The binder covers a patch of the target made of helical surfaces and the loops next to them, where aromatic and aliphatic side chains lie among polar groups and exposed backbone. The target is a y4mF family transcriptional regulator from Bacillaceae, possibly just one domain of it, and the binder is a nanobody. All structures here are computed, and so is every verdict on whether binding rises, falls or holds.

Target sequence: MNNDGRKHELVNQAIEDFGGLLQDYRRKYFLTLEDMASLVGCSASYIHRIEHGKRNPEIDFRIKVLTMGMNWSTERVYLFLEEVIYREQKRKAE

Starting nanobody: QVQLQESGGGLVQPGGSLRLSCAASGTTFSNKFLGWYRQAPGKERELVASINADDRTGYAESVEGRFTISRDNVKNTLYLQMNSLKPEDTAMYYCRDLGSPSWGQGTQVTVSS

Backbone model:
């Protein structure tokens, strides 16, 4: 898998398993649920529900989490949005 | 070896202001995800302000509008301007690179009449 495949792997996870991506990041950087909630501007309970698949946040909220909570660059956010748009266009063409 | 040194704490009356500083050695703060935490006696540490690689900032609800985080990449220093201080802001304050497990010794802020 080349570097483009690895970048798309994280972007795909942000679409397909956002809770897992968030939990992996939080644990990697030693952040509590409360830490992440404070970064994002929501409750720790909401973060917990997202991580456990009990809440499926909308794209605008995912961008807030990715940028404010997980330090994603503008470039990576563009890749995420590009993939979201691509999947929606492909779904409509079917 | 990364070292973080907080400074600027002290005793202040309610309504007062303080500016905290965090100097780093062994790393640079440019393009880092940085934050200020606080811990009051008997409470868990809480993140009160953060600044990401693109200089976007975030604040806990309890401090929004009163605290301002900023970064000076030339001086390699992180700041927290604290205005309109309240007794509930009394805590030990720590700066942190949020991608690192390391913590400094902190600087004490005490807000008391």
């Amino acid at each position: 898998m080349n570097n483009d495949g690895r970048k798309h792997e994280l972007v795909n996870q942000a679409i397909e398993d956002f809770g897992g991506l968030l939990q992996d990041y939080r644990r990697k950087y030693f952040l509590t649920l409360e830490d992440m909630a404070s970064l994002v501007g929501c409750s720790a309970s909401y973060i917990h529900r997202i991580e456990h698949g009990k809440r499926n946040p909308e794209i605008d909220f995912r961008i807030k989490v990715l940028t404010m909570g997980m330090n994603w660059s503008t470039e990576r956010v563009y890749l995420f949005l590009e993939e979201v748009i691509y999947r929606e266009q492909k779904r409509k063409a079917e | 070896q990364v070292q973080l040194q907080e400074s600027g704490g002290g005793l202040v009356q309610p309504g007062g202001s303080l500016r905290l500083s965090c100097a780093a050695s062994g790393t640079t703060f440019s393009n880092k995800f940085l934050g200020w935490y606080r811990q009051a006696p008997g409470k868990e540490r809480e993140l009160v302000a953060s600044i990401n690689a693109d200089d976007r900032t975030g604040y806990a609800e309890s401090v929004e509008g009163r605290f301002t985080i900023s970064r000076d990449n030339v001086k390699n220093t992180l700041y927290l301007q604290m205005n309109s201080l309240k007794p509930e802001d009394t805590a030990m304050y720590y700066c942190r690179d949020l991608g690192s497990p390391s913590w400094g010794q902190g600087t004490q802020v005490t807000v008391s009449s």

Numbering runs sequentially along each chain, without an antibody scheme. Each step modifies the incumbent, the best design so far, and is compared with it. Substitutions are always in the binder.

## Step 1: positions 52, 57 and 98

We begin with p.Asn52His and p.Thr57His in CDR2, and p.Leu98Met in CDR3. Asn52 hydrogen-bonds to the backbone of target Thr67. Thr57 grazes target Met68, and Leu98 brushes target Tyr29, Leu31 and Leu39.

The combination is predicted to weaken binding, so the starting design stays. The variant has no reliable placement on the target. A histidine ring may be unable to reproduce the asparagine's bond, but any of the three changes could be responsible.

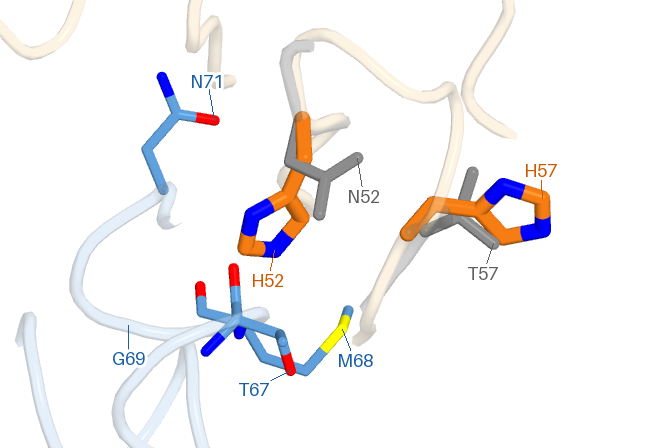
p.Asn52His and p.Thr57His are overlaid on the earlier pose near target Thr67 and Met68, with old side chains gray, new ones orange and target residues blue. Each close-up shows one of several predicted models, with close polar atoms joined by dashes; the discussion ignores those that don't recur across predictions.

## Step 2: positions 52, 54 and 96

Here p.Asn52Asp and p.Asp54Leu in CDR2 accompany p.Arg96Lys in CDR3. Asn52 and Arg96 bond to the target backbone at Thr67 and Tyr29 respectively, while Asp54 lies lightly against target Trp72, Ser73 and Thr74.

The modelled interaction gets much weaker, and the variant is dropped. Its pose is uncertain. Aspartate cannot donate a hydrogen bond as asparagine does, and lysine is shorter than arginine, so both backbone bonds may be at risk.

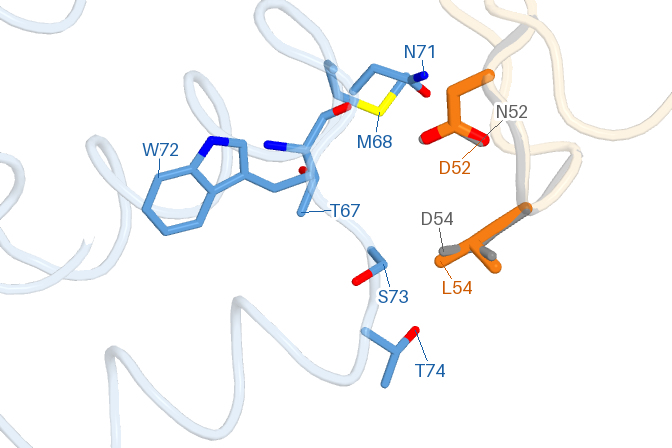
p.Asn52Asp and p.Asp54Leu are superimposed on the earlier pose, beside target Thr67 and Trp72 to Thr74.

## Step 3: position 53

The substitution p.Ala53Ser adds a hydroxyl in CDR2, where the alanine's backbone hydrogen-bonds to target Asn71.

This is expected to hurt binding and is not kept. With no dependable pose, the contacts cannot explain why so small a change matters.

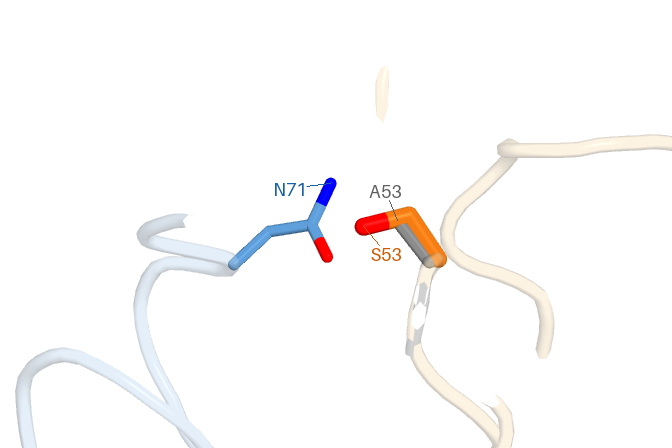
p.Ala53Ser is shown on the earlier pose, next to target Asn71.

## Step 4: position 33

Phe33 in CDR1 rests against target Leu39, Gly69 and Asn71, and p.Phe33Trp enlarges its ring.

The variant is inferior by the score, leaving the incumbent in place. No trustworthy arrangement emerges; perhaps the larger indole fits this site less comfortably than a phenyl ring.

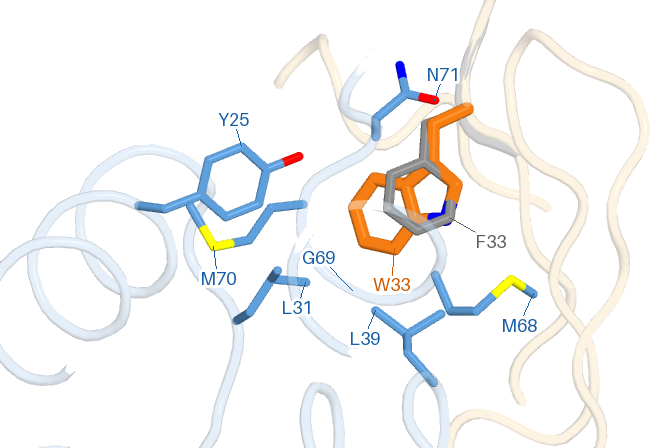
p.Phe33Trp is laid over the earlier pose, among target Leu39, Gly69 and Asn71.

## Step 5: positions 56, 58 and 99

Next come p.Arg56Leu and p.Gly58Asn in CDR2, with p.Gly99Glu in CDR3. Arg56 leans on target Met68, which Gly58 only skims, and Gly99 makes faint contact with target Tyr29.

Together they are predicted to strengthen binding greatly, and all three enter the new incumbent. Leu56 keeps the Met68 contact with a nonpolar side chain suited to methionine. Asn58 hydrogen-bonds to the backbone of target Ser38 and Leu39 and nestles against Leu39 and Met68. Glu99 bonds to target Tyr25 and lies along Tyr25 and Tyr29. Giving the two glycine positions side chains that reach the target probably helps, though this step cannot divide the credit.

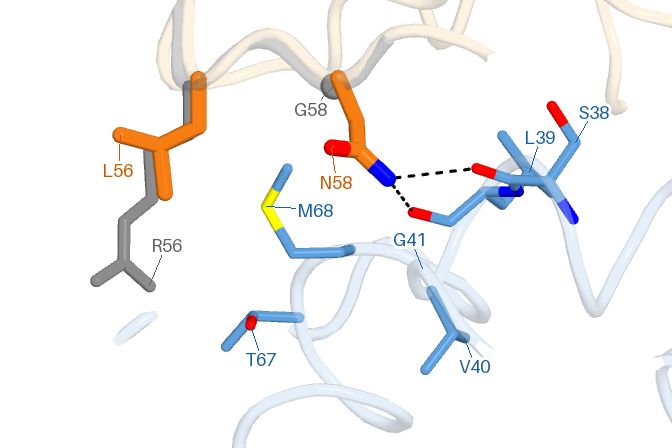
p.Gly58Asn and p.Arg56Leu appear with target Ser38, Leu39 and Met68.

## Step 6: positions 33, 57 and 59

Now p.Phe33Trp joins p.Thr57Asn and p.Tyr59Asp, both in CDR2. In the incumbent, Phe33 contacts target Leu39, Gly69, Met70 and Asn71. Thr57 and Tyr59 just reach target Met68 and Ser38 respectively.

The modelled interaction gets weaker, and none is retained. Trp33 keeps the old partners and adds target Leu31, Asn57 remains marginal, and Asp59 has no lasting contact. Meanwhile, binder Leu98 loses its packing against Leu39, and Glu99 its packing against Tyr25. The larger ring may gain surface at its neighbours' expense.

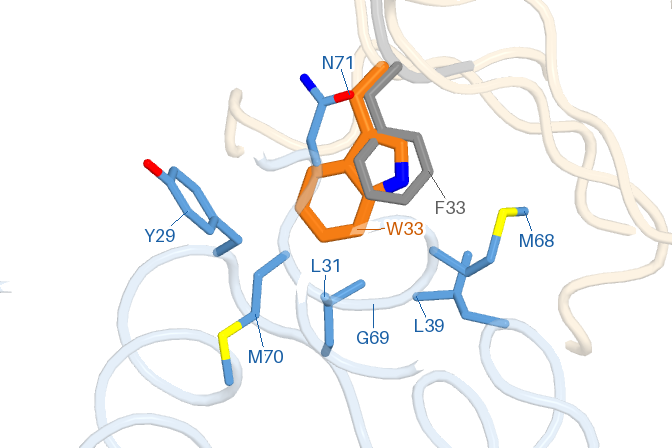
p.Phe33Trp is drawn with target Leu31, Leu39 and Met68 to Asn71.

## Step 7: positions 33, 50 and 98

This step combines p.Phe33Arg, p.Ser50Ala in CDR2 and p.Leu98Met. All three old residues meet target Leu39, Phe33 and Leu98 closely and Ser50 faintly.

The set is expected to hurt binding badly and is discarded. Arg33 and Met98 make only glancing contacts, and Ala50 no consistent one. The bonds from binder Ala53 to target Asn71, Asn58 to Ser38 and Arg96 to Tyr29 disappear. Putting a flexible, charged chain into a largely nonpolar site plausibly loosens the whole interface.

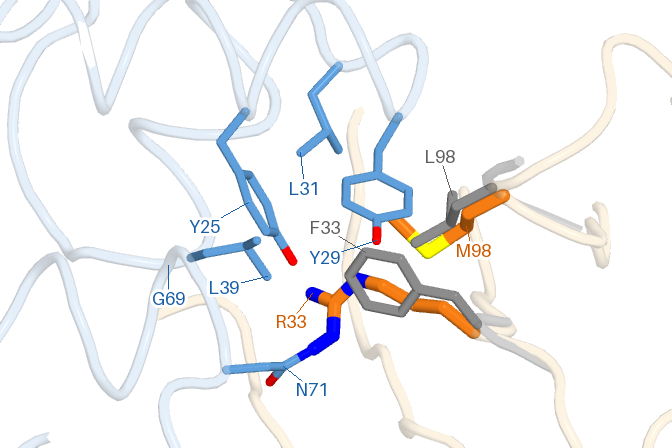
p.Phe33Arg and p.Leu98Met are seen near target Tyr29, Leu31 and Leu39, with the old binder fitted onto the new pose.

## Step 8: positions 52, 56 and 99

The substitutions are p.Asn52Asp, p.Leu56Tyr and p.Glu99Asp. Asn52 bonds to the target's Thr67 backbone, Leu56 sits against its Met68, and Glu99 engages its Tyr25 and Tyr29.

By the score this variant is far inferior, so the incumbent stands. It cannot be placed with confidence. Asp99 may fall short of Tyr25, Tyr56 adds bulk, and Asp52 again lacks a side-chain donor; their effects cannot be separated.

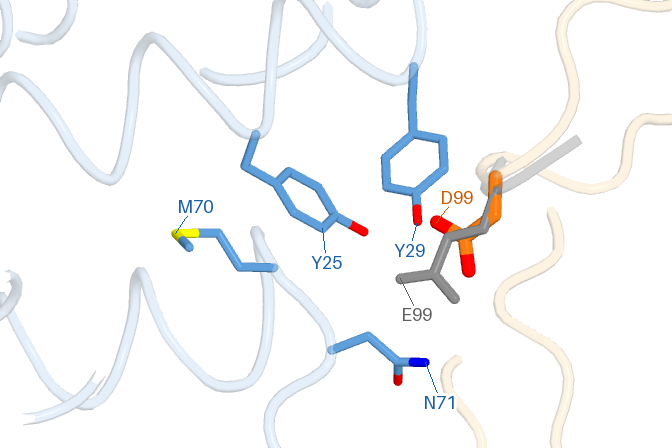
p.Glu99Asp is mapped onto the earlier pose, near target Tyr25 and Tyr29.

## Step 9: position 33

With p.Phe33Tyr, a hydroxyl is added to the ring that lies against target Leu39, Gly69, Met70 and Asn71.

Predicted binding weakens sharply, and phenylalanine stays. Tyr33 gains a hydrogen bond to the backbone of target Met68 and keeps its other partners except Met70. Burying the hydroxyl may cost more than the bond repays: an extra hydrogen bond is no guarantee of improvement.

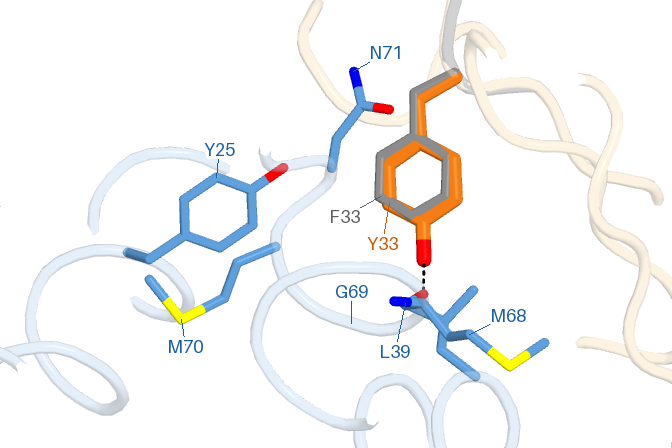
p.Phe33Tyr is shown among target Leu39, Met68, Gly69, Met70 and Asn71.

## Step 10: position 96

The substitution p.Arg96Tyr replaces the arginine that bonds to the backbone of target Tyr29.

It is expected to hurt binding and is set aside. Tyr96 finds no stable partner. Binder Glu99 gains a bond to target Asn71, but Leu47 loses its packing against target Asp35, and Leu98 against Leu39. Arginine's long, flexible donor probably reaches a backbone carbonyl that a rigid ring cannot.

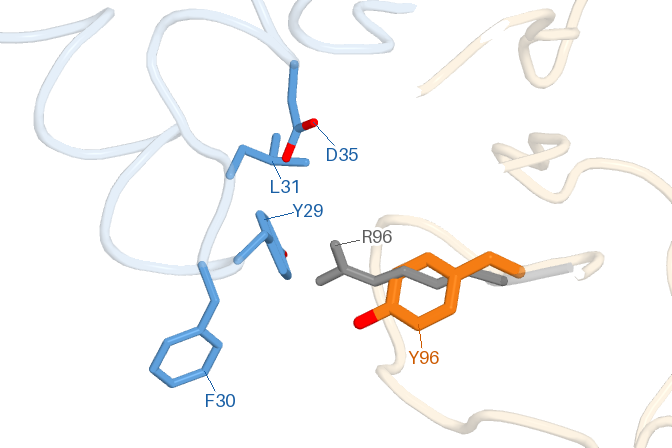
p.Arg96Tyr appears beside target Tyr29, Phe30, Leu31 and Asp35.

## Step 11: positions 33, 50 and 98

Here p.Phe33Ile, p.Ser50Arg and p.Leu98Trp alter three residues gathered around target Leu39, of which Ser50 touches it least.

The modelled interaction becomes far weaker, and nothing carries forward. No credible pose is found. Removing the ring at 33 while enlarging positions 50 and 98 may spoil the fit around Leu39.

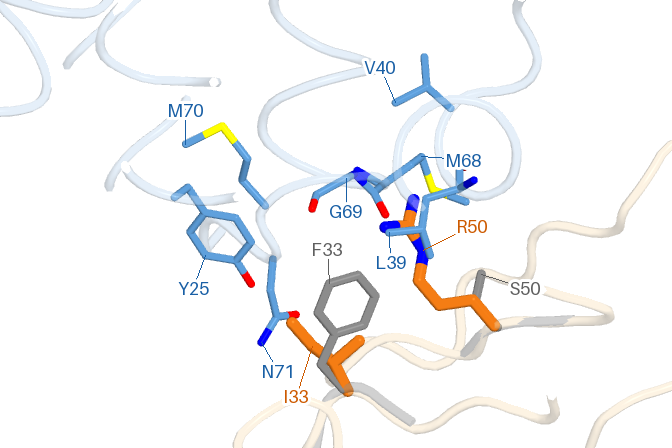
p.Phe33Ile and p.Ser50Arg are overlaid on the earlier pose, near target Leu39, Gly69 and Asn71.

## Step 12: position 53

We return to p.Ala53Ser, now alongside Leu56, Asn58 and Glu99. Ala53 still bonds to target Asn71 through its backbone.

This time the substitution is predicted to strengthen binding, and it joins the incumbent. Ser53 preserves the backbone bond and also reaches Asn71 with its hydroxyl. Since the same change was unfavorable in step 3, its value depends on context. Perhaps the step 5 substitutions hold the loop where the hydroxyl is useful.

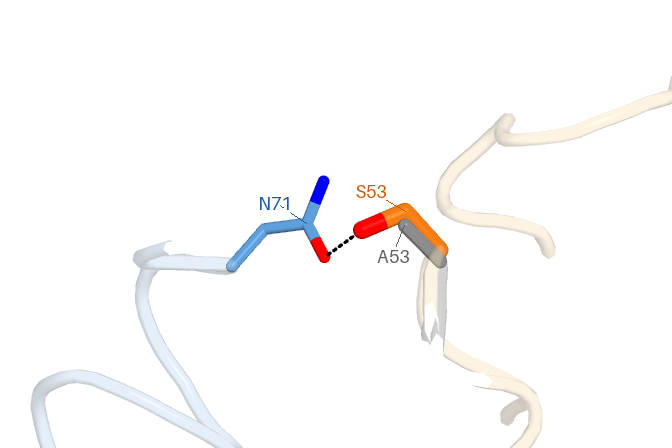
p.Ala53Ser is drawn with target Asn71.

## Step 13: position 96

With p.Arg96Leu, a short nonpolar side chain replaces the donor to the target's Tyr29 backbone.

The result is inferior by the score, and arginine remains. Leu96 makes no persistent contact. New bonds from binder Asp54 to target Thr74, and from Asn58 to the backbone of target Val40, apparently do not compensate. As with tyrosine, losing the Tyr29 bond is the likely cost.

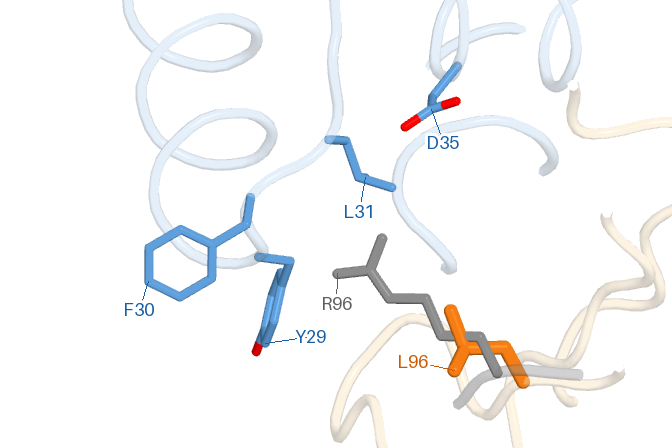
p.Arg96Leu is shown near target Tyr29, Phe30, Leu31 and Asp35.

## Step 14: positions 33, 56 and 100

This variant carries p.Phe33Tyr, p.Leu56Thr and, in CDR3, p.Ser100Ala. Phe33 occupies its site beside target Leu39, Leu56 contacts target Met68, and Ser100 grazes target Tyr29.

A large weakening of binding is predicted, so the incumbent holds. The pose is unresolved. Tyr33 was very unfavorable alone and might suffice to explain this, leaving the other two changes unjudged.

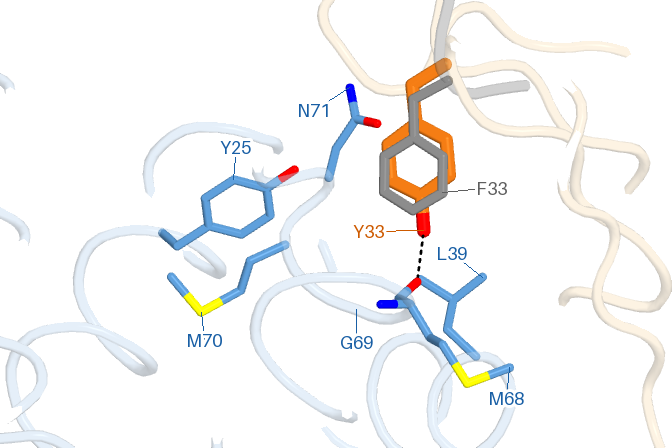
p.Phe33Tyr is pictured with target Tyr25, Leu39 and Met68 to Asn71.

## Step 15: position 99

Glu99 hydrogen-bonds to target Tyr25 and lies against Tyr25 and Tyr29; p.Glu99Val makes it short and nonpolar.

The modelled interaction gets much weaker, and glutamate is kept. Val99 still contacts Tyr29 but loses Tyr25. This isolated change suggests that the position needs both reach and a hydrogen-bond acceptor, consistent with the glycine and aspartate variants.

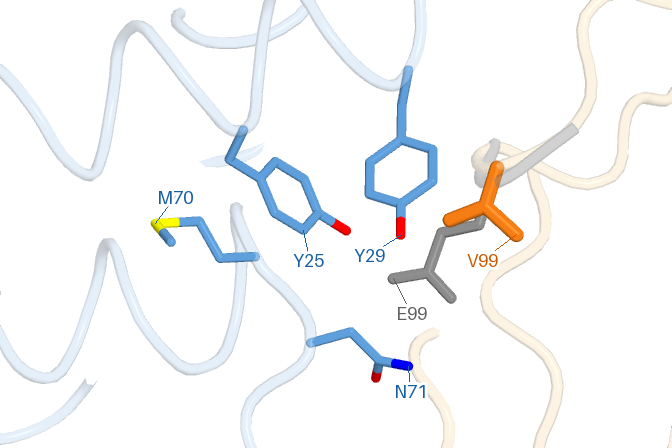
p.Glu99Val appears beside target Tyr25 and Tyr29.

## Step 16: positions 50, 53 and 56

Within CDR2 we have p.Ser50Gln, p.Ser53Thr and p.Leu56Arg. Ser50 skims target Leu39, Ser53 bonds to target Asn71, and Leu56 rests on target Met68.

These are expected to hurt binding greatly and are not adopted. The binder shifts: Gln50 makes only light contacts, Thr53 disengages, and Arg56 meets target Asn71 and Ser73 instead of Met68. Phe33 leaves Leu39, Gly69 and Asn71 for target Tyr29. Arg56 did contact Met68 in the starting design, so the larger residues at 50 and 53 may be driving the displacement.

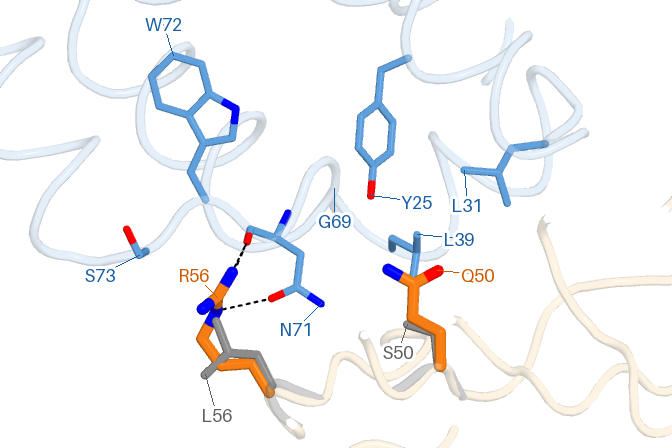
p.Leu56Arg and p.Ser50Gln are seen with target Leu39, Asn71 and Ser73, the old binder superimposed on the new pose.

## Step 17: position 98

The substitution p.Leu98Val shortens a side chain that, in the present incumbent, only brushes target Tyr29, Leu31 and Leu39.

Predicted binding is essentially unchanged, and the incumbent keeps leucine. Val98 fits against Leu31 and Leu39, binder Phe33 and Asn52 gain contact with target Met68, and Asp54 bonds to the target's Thr74 backbone. However, framework Tyr37 loses target Asp35, and framework Leu47 loses its bond to target Ser38. Gains and losses seem to cancel.

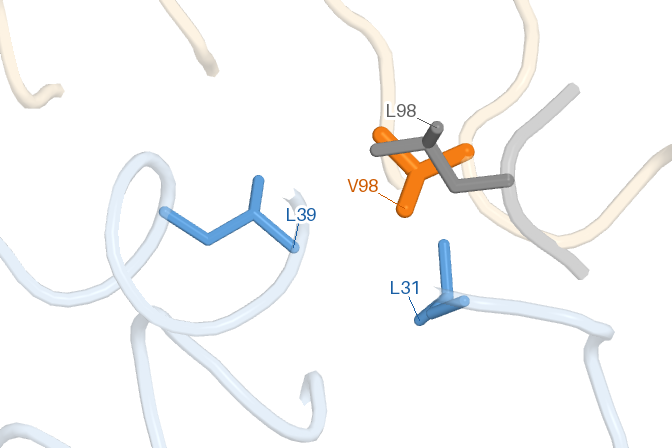
p.Leu98Val is drawn with target Leu31 and Leu39.

## The resulting design

The best design is the step 12 incumbent, carrying p.Ala53Ser, p.Arg56Leu, p.Gly58Asn and p.Gly99Glu. It is far superior to the start by the score, and its interface is predicted with confidence.

Final nanobody: QVQLQESGGGLVQPGGSLRLSCAASGTTFSNKFLGWYRQAPGKERELVASINSDDLTNYAESVEGRFTISRDNVKNTLYLQMNSLKPEDTAMYYCRDLESPSWGQGTQVTVSS

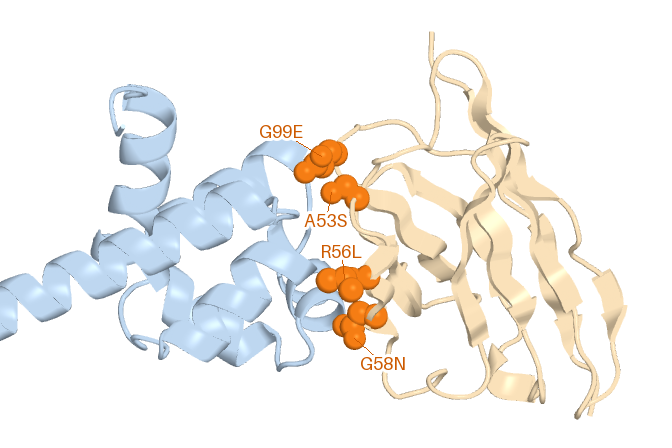
The whole final complex shows the target in pale blue, the binder in pale orange, and side chains that differ from the start as orange spheres.

## What this target wants

The predictions favor phenylalanine at binder position 33, against target Leu39 and Gly69 to Asn71, surrounded by polar side chains of the right length. Glu99 reaches target Tyr25, Arg96 donates to the Tyr29 backbone, and Ser53 engages Asn71, although serine is favored only with the step 5 substitutions present.

The evidence is less direct for Asn52 and Asn58, which bond to target backbone, and Leu56, which covers target Met68, because these changed only in groups. Framework Tyr37 and Leu47 contact target Asp35, Ser38 and Leu39 but are never varied. Position 98 accepts leucine or valine.

The predictions argue against enlarging or hydroxylating the ring at 33, replacing Arg96 with tyrosine or leucine, and putting a short nonpolar residue at 99. More tentatively, they disfavor bulk at 50 and the loss of asparagine at 52.